Side-chain swaps in a nanobody against a CI repressor domain protein

The target is a bacteriophage CI repressor helix-turn-helix domain-containing protein from Flavobacteriaceae.

Target sequence: MSTILTVFGLIAQNEGITISALEKQIGASKGVLSRALKNKTDIQTKWLAALVENYPNYNPSWILMGKGPMFKPQTPDDLHPIAEDSSEYQLREKITVLEERIAALKEANEALKESNATLKELKLFLEKRISDLEGE

Starting nanobody, numbered sequentially rather than by an antibody scheme: QVQLQESGGGLVQPGGSLRLSCAASGDTSSIDNLGWYRQSPGKQRELVATIIDDEIQLHVYSVKGRFTISRENAKNAWYLQMNSLKPEDTGVYYCHAILQRGSRSWGQGTQVTVSS

Here is the predicted structure of the unmutated complex.
Amino acid sequence: MSTILTVFGLIAQNEGITISALEKQIGASKGVLSRALKNKTDIQTKWLAALVENYPNYNPSWILMGKGPMFKPQTPDDLHPIAEDSSEYQLREKITVLEERIAALKEANEALKESNATLKELKLFLEKRISDLEGE
Amino acid sequence: QVQLQESGGGLVQPGGSLRLSCAASGDTSSIDNLGWYRQSPGKQRELVATIIDDEIQLHVYSVKGRFTISRENAKNAWYLQMNSLKPEDTGVYYCHAILQRGSRSWGQGTQVTVSS
Repeated sequence: MSTILTVFGLIAQNEGITISALEKQIGASKGVLSRALKNKTDIQTKWLAALVENYPNYNPSWILMGKGPMFKPQTPDDLHPIAEDSSEYQLREKITVLEERIAALKEANEALKESNATLKELKLFLEKRISDLEGE
Repeated sequence: QVQLQESGGGLVQPGGSLRLSCAASGDTSSIDNLGWYRQSPGKQRELVATIIDDEIQLHVYSVKGRFTISRENAKNAWYLQMNSLKPEDTGVYYCHAILQRGSRSWGQGTQVTVSS
């Protein structure tokens, strides 16, 4: 089984999600990762790219070659400005994409919180109505 | 719900072997993935190996070729066979199940100490 294919299963386990959930997270059709893992077949490069985009805390060298630690260093020794303009451009682009995803997730989370609060209020109201009707 | 219980830890010399067991009870048919994790002193808990669909065995590079995750279907038990143990393998080993509905369950852990 290829190093790259193995990493999809390891990341799913470490993120605490099923393979089916990982497929959904990276935008893959149902069964794409599951069948590849079972049959030990290659996968398209786009799924590797999607994996890296959705799980940026993982070390790319570990993902691609199984070398080094699983996660990126938390405190990289890069206090000085990034001098390489191509690397800085790529990092700025990634930051922009991640910030957009964070904003979208926060908005969805707030909407779910409001829906849950509304449903809890309705549940309490209905429970009180049932209790009142039964006391009659 | 699924309850997990690890066993088989202990003290072993470098180069030795241990087999850890993870016994599951409750709704074990709902387990989608099971993984073994370890926590070394002063470090965060880290994934060691996982088995997916009770058949696809995956190991992190640091233990590949030395450790083998497996399942015994008849007993609702999972194992981690650890060979060629090194002092850096010392830590508390946990099993962790991911259920089909997305909930998770952890065991209590079993201590593995590799020292001369």

All structures and effects on binding here are computed predictions, untested by experiment.

1. Is complex formation with the target favored or disfavored by I98N, in the binder's CDR3? Result: Neither; predicted binding is about the same. Binder Ile98 rests against target Gln13, Gly16 and Ile17. Asparagine keeps the Gly16 contact and hydrogen-bonds to the side chain and backbone of Gln13, while binder Tyr37 shifts from target Gln13 to Asn14. The new polar contacts may simply offset what is lost. The starting sequence remains the working design.

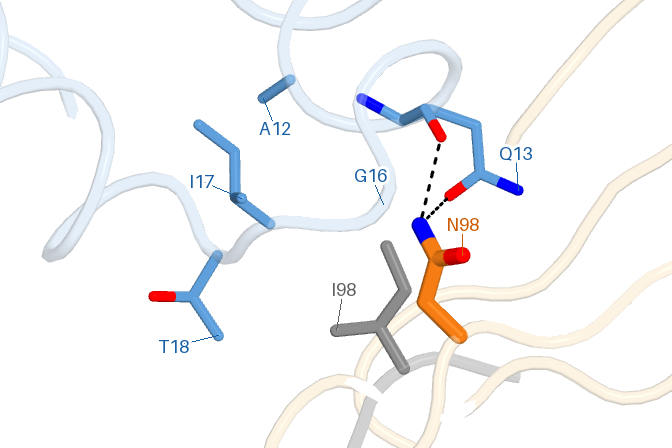
I98N near target Gln13, Gly16 and Ile17, with the old side chain gray, the new one orange and target residues blue. In every panel, a dashed line is a polar contact in that particular model; only those that persist from model to model count as bonds in the text.

2. Would G35Y, in CDR1, make the binder better? Result: Probably not; it is predicted to be far worse. Binder Gly35 only grazes target Gln13, and with tyrosine there the nanobody cannot be placed reliably on the target. A likely reason is that a large ring has no room so close to Gln13. The swap is dropped.

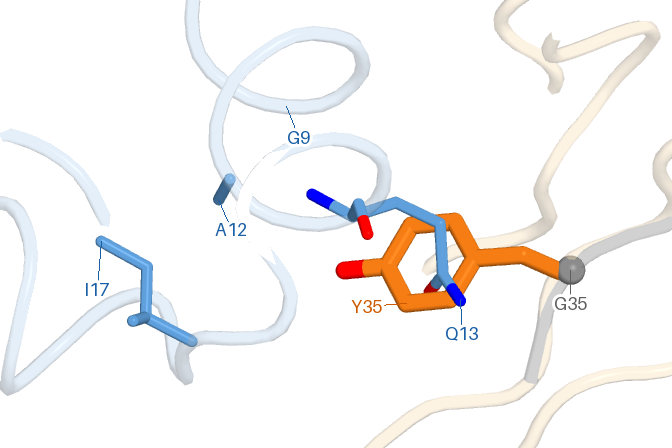
G35Y overlaid on the earlier pose, near target Gly9, Ala12, Gln13 and Ile17.

3. Is D53P, in CDR2, deleterious to binding of the target? Result: No, it is predicted to be neutral. Neither aspartate nor proline makes a lasting contact with the target. Elsewhere, binder Asn33 gains a hydrogen bond to target Gln13, while binder Tyr37, Leu47 and Thr50 lose some packing. The loop appears to tolerate a rigid proline without profiting from it, and Asp53 stays.

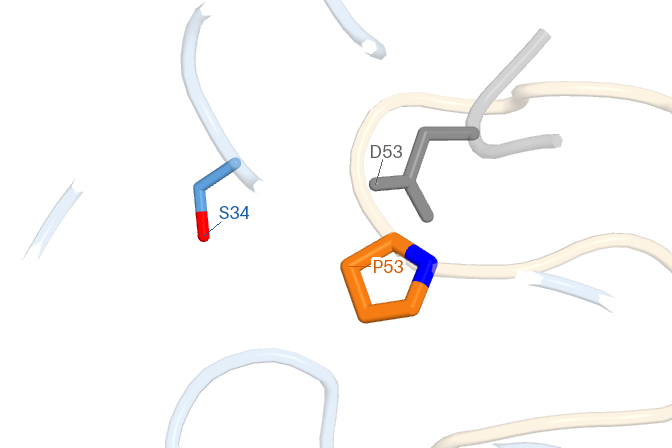
D53P with target Ser34.

4. Does I56V, in CDR2, improve complementarity at the interface? Result: No, predicted binding worsens. Binder Ile56 lies against Leu37 and Lys38 on a target helix. Valine is also hydrophobic and branched, but it is a carbon smaller and may not reach that surface as well. The variant has no dependable modeled position to confirm this. Ile56 is kept.

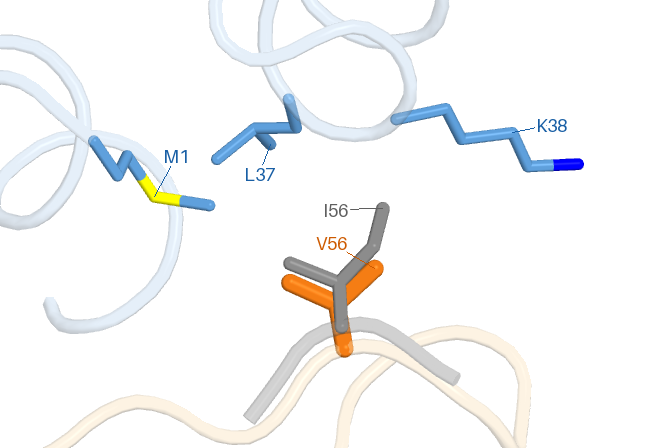
I56V near target Met1, Leu37 and Lys38.

5. If the binder carried D32G in CDR1 and T50D in CDR2, would its binding get stronger? Result: No, it is expected to weaken greatly. Binder Asp32 contacts target Thr18, while binder Thr50 sits against target Leu10 and Gln13 and hydrogen-bonds to the latter. No convincing complex emerges for the variant. Burying a charge beside Leu10 could be costly, and glycine could loosen CDR1, but this round cannot separate the two effects. Both swaps are dropped.

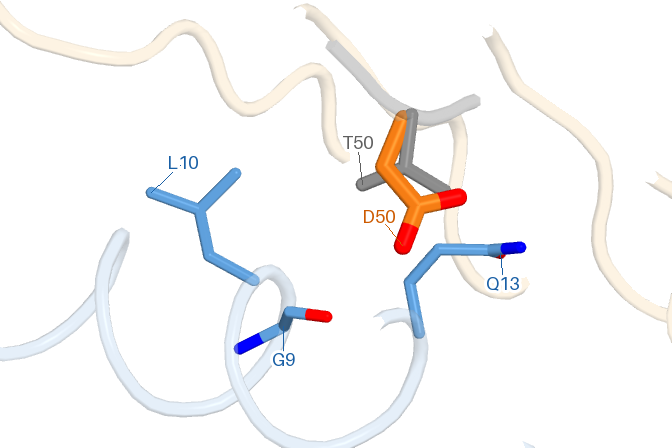
T50D overlaid on the earlier pose, near target Gly9, Leu10 and Gln13.

6. Is complex formation favored or disfavored by G35H, in CDR1? Result: Strongly disfavored in the prediction. Binder Gly35 lies at the edge of target Gln13, and histidine, like tyrosine, leaves the binding arrangement uncertain. Similar results from two chemically different rings suggest that bulk is the problem. Gly35 stays.

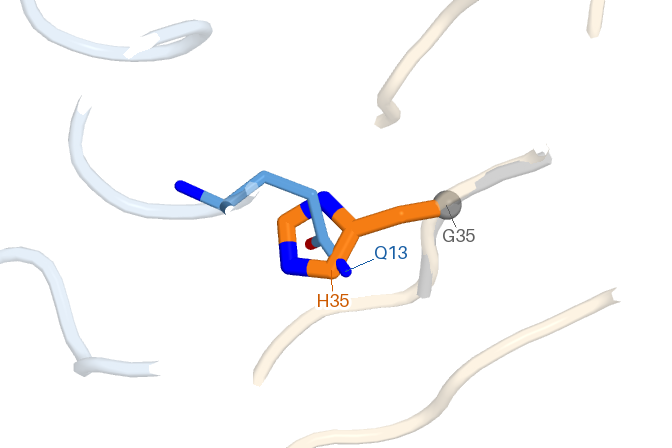
G35H overlaid on the earlier pose, beside target Gln13.

7. Would I98K with L99T, both in CDR3, make the binder better? Result: Probably not; the computed outcome is worse. Lysine puts a long, charged chain where binder Ile98 meets target Gln13, Gly16 and Ile17, whereas binder Leu99 only brushes target Thr18. That makes lysine the likelier cause, but the swaps come together and the variant's contacts cannot be established. Neither is kept.

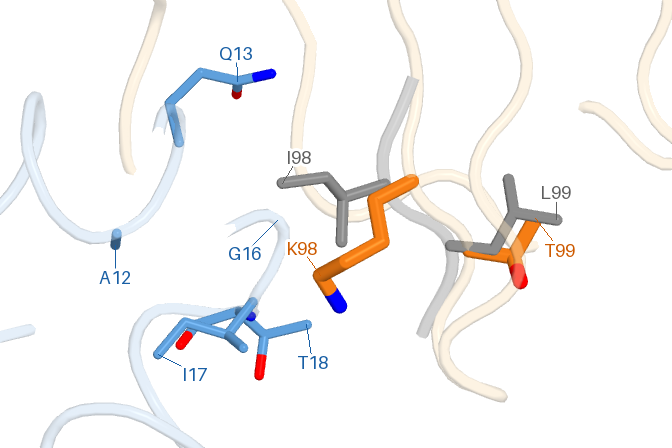
I98K and L99T overlaid on the earlier pose, near target Gln13, Gly16, Ile17 and Thr18.

8. Is I56T, in CDR2, deleterious to binding? Result: Yes, it is predicted to be deleterious. Threonine is smaller and more polar than binder Ile56, which leans on target Leu37 and Lys38, and the variant yields no trustworthy placement. Taken with round 4, this suggests that the patch needs isoleucine's full nonpolar reach. The working design is unchanged.

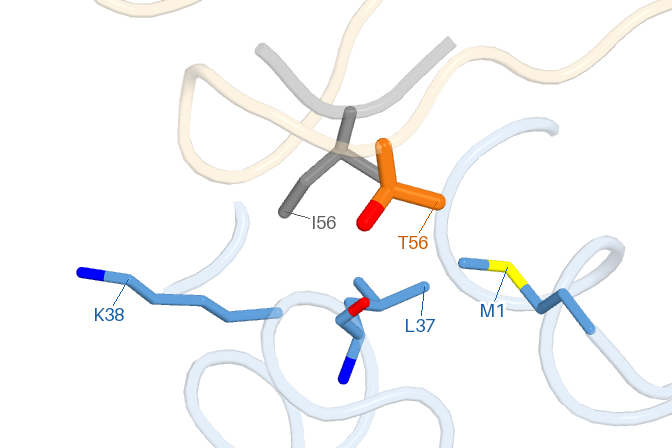
I56T overlaid on the earlier pose, near target Met1, Leu37 and Lys38.

9. Does L58Y, in CDR2, improve the fit to the target? Result: No, modeled binding becomes much worse. Binder Leu58 nestles among target Met1, Thr6, Gly9 and Leu10. A glycine in a helix leaves a shallow hollow, which may accept leucine but not a longer, rigid ring. This remains an inference, since the variant's position on the target is unresolved. Leu58 stays.

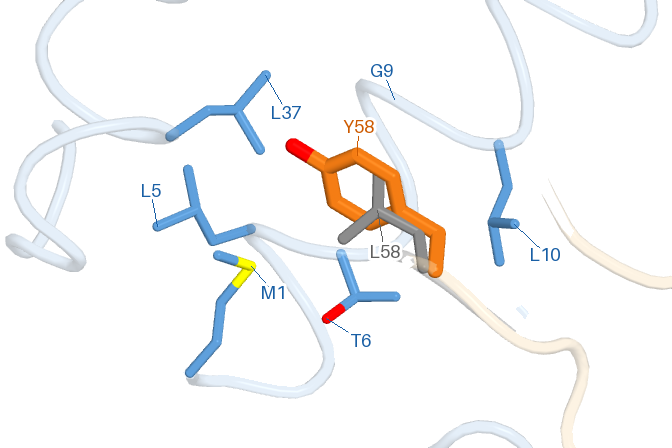
L58Y overlaid on the earlier pose, among target Met1, Thr6, Gly9 and Leu10.

10. If the binder carried I98V, in CDR3, would its binding get stronger? Result: Yes, it is predicted to get much stronger. Binder Val98 keeps isoleucine's contacts with target Gly16 and Ile17, gives up Gln13 and picks up Thr18. The backbone of binder Leu34 and Gly35 now hydrogen-bonds to target Gln13, although binder Leu47 loses touch with target Asn14. A smaller nonpolar side chain seems to let the surfaces settle together. Asparagine is also compact but brings no gain, so nonpolar character probably matters too. I98V enters the working design.

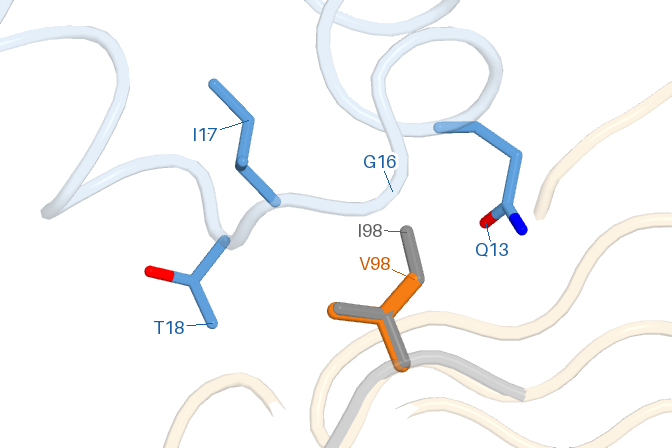
I98V near target Gln13, Gly16, Ile17 and Thr18, with the old binder overlaid on the new pose.

11. Is complex formation favored or disfavored by S103L, in CDR3? Result: It is predicted to be strongly disfavored. Neither serine nor leucine holds a steady contact with the target. Even so, target Gln13 loses its hydrogen bonds to the backbone of binder Leu34 and Gly35, along with its packing against binder Tyr37. Direct contacts at position 103 do not explain this, though a change in CDR3 shape might. The swap is dropped.

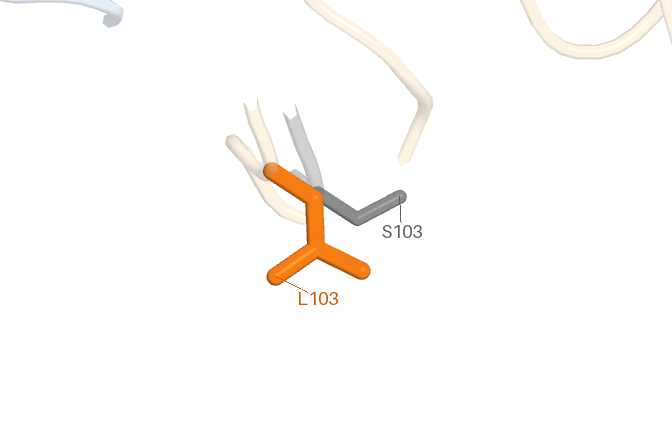
S103L with the old binder overlaid on the new pose and no target residue close enough to draw.

12. Would L99F with Q100R, both in CDR3, make the binder better? Result: Probably, yes; predicted binding improves. Both binder positions only skim target Thr18, before and after, and no contact changes elsewhere. The contacts therefore leave the gain unexplained, and neither swap can take the credit alone. Both join the working design.

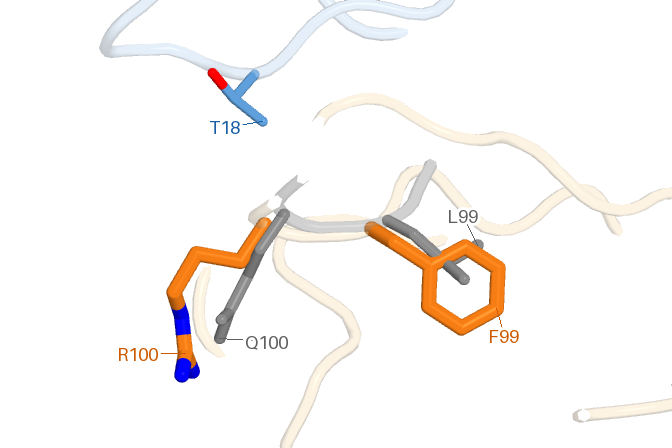
L99F and Q100R near target Thr18.

13. Is T50V, in CDR2, deleterious to binding? Result: No; it is predicted to be advantageous. Valine has nearly threonine's shape, with a methyl in place of the hydroxyl. Binder Val50 still sits against target Leu10 and Gln13, but loses the hydrogen bond to Gln13. That glutamine also trades its bonds to the backbone of binder Leu34 and Gly35 for a bond to binder Tyr37. Binder Asp32 gains a hydrogen bond to the backbone of target Ile19, and binder Ile52 parts from target Gly9. A nonpolar group may suit Leu10 better while Gln13 finds partners elsewhere. The swap is carried forward.

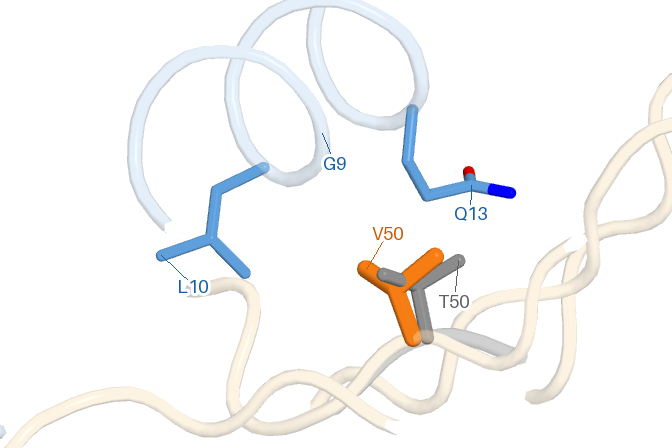
T50V near target Gly9, Leu10 and Gln13, with the old binder overlaid on the new pose.

14. Do D32N in CDR1 and R104S in CDR3 together improve complementarity? Result: No, computed binding worsens. Binder Asn32 still touches target Thr18 but lacks aspartate's hydrogen bond to the Ile19 backbone, perhaps because an amide is a weaker acceptor than a carboxylate. Binder Ser104 scarcely reaches target Gly16, where arginine rests. Binder Tyr37 also moves its side-chain contacts from target Gln13 to Asn14, and binder Val50 loses target Leu10. Either swap could be responsible, and neither is kept.

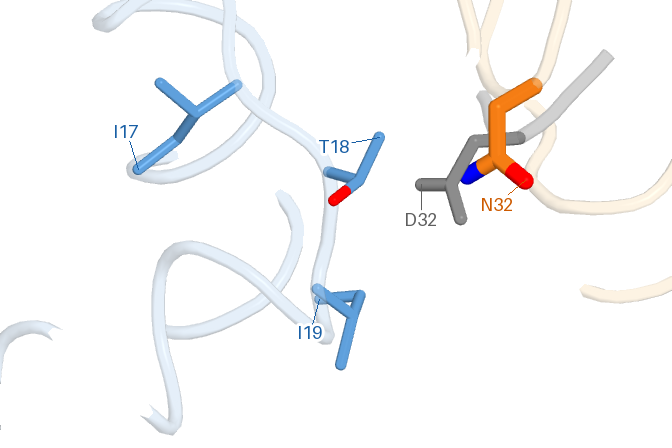
D32N near target Ile17, Thr18 and Ile19.

15. If the binder carried D32G and L34I, both in CDR1, would its binding get stronger? Result: No, it is expected to weaken instead. Glycine gives up binder Asp32's contact with target Thr18 and its bond to the Ile19 backbone. Binder Tyr37 also loses its hydrogen bond to the side chain of target Gln13. Binder residue 34 hardly meets Gln13 in either form, so losing Asp32 is the more plausible cause, though it is not tested alone. Both swaps are dropped.

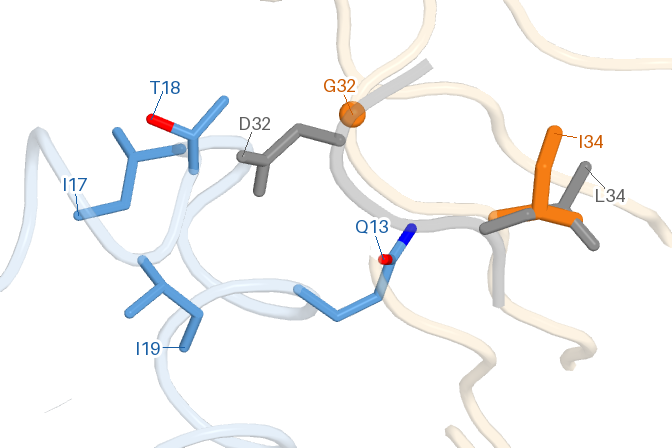
D32G and L34I near target Gln13, Ile17, Thr18 and Ile19.

16. Is complex formation favored or disfavored by V98I, which restores the starting residue in CDR3? Result: Disfavored, according to the prediction. Binder Ile98 keeps target Gly16 and Ile17 but again touches Gln13 instead of Thr18. Hydrogen bonds from binder Asn33 and Tyr37 to the Gln13 side chain disappear, as does the bond between binder Asp32 and target Ile19. As in round 10, the extra carbon seems to disturb the surrounding polar contacts. Val98 stays.

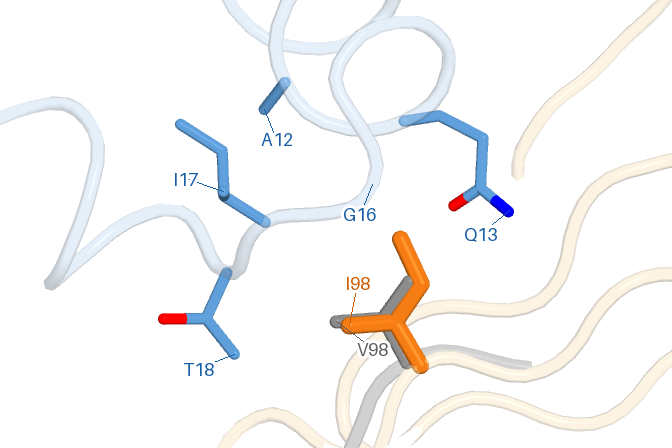
V98I near target Gln13, Gly16, Ile17 and Thr18.

The best design overall is the working design from round 13, carrying T50V, I98V, L99F and Q100R. It is predicted to bind far better than the starting nanobody, and its interface is modeled with confidence.

Final sequence: QVQLQESGGGLVQPGGSLRLSCAASGDTSSIDNLGWYRQSPGKQRELVAVIIDDEIQLHVYSVKGRFTISRENAKNAWYLQMNSLKPEDTGVYYCHAVFRRGSRSWGQGTQVTVSS

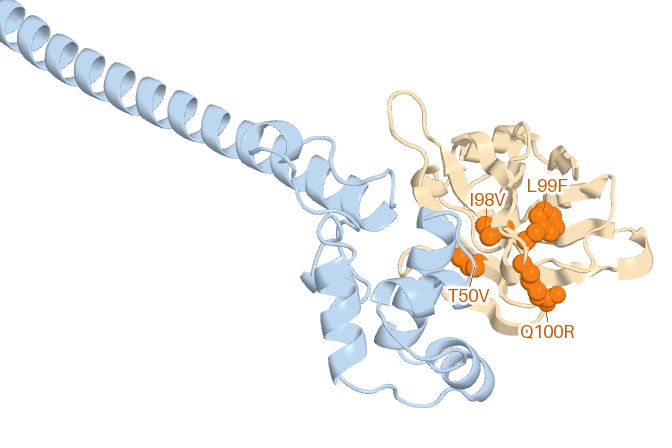
The whole final complex, with the target pale blue, the binder pale orange and the side chains that differ from the start as orange spheres.

The predictions favor a binder that surrounds target Gln13 with hydrogen-bond partners, here Asn33, Tyr37 and His96. They also favor polar side chains that reach the target's backbone, as binder Asn33 does at Ile17 and binder Asp32 at Ile19.

Around this polar center, they favor closely sized nonpolar side chains. Binder Leu47 and Val50 cover target Leu10 and Gln13, and binder Ile52 meets target Ile19. Binder Ile56 reaches target Leu37 and Lys38, while binder Leu58 fits against target Met1, Thr6 and Gly9. Binder Val98, the largest single gain, lies along the target loop from Gly16 to Thr18. Binder Tyr61 and Arg104 add contacts with target Lys67 and Gly16, respectively, and binder Phe99 and Arg100 help as a pair for reasons that remain unclear.

The predictions argue against rings at binder position 35, tyrosine at 58, smaller side chains at 56, isoleucine at 98 and leucine at 103. With less certainty, because these swaps are tested only in pairs, they also disfavor aspartate at 50, lysine at 98 and the loss of Asp32 or Arg104.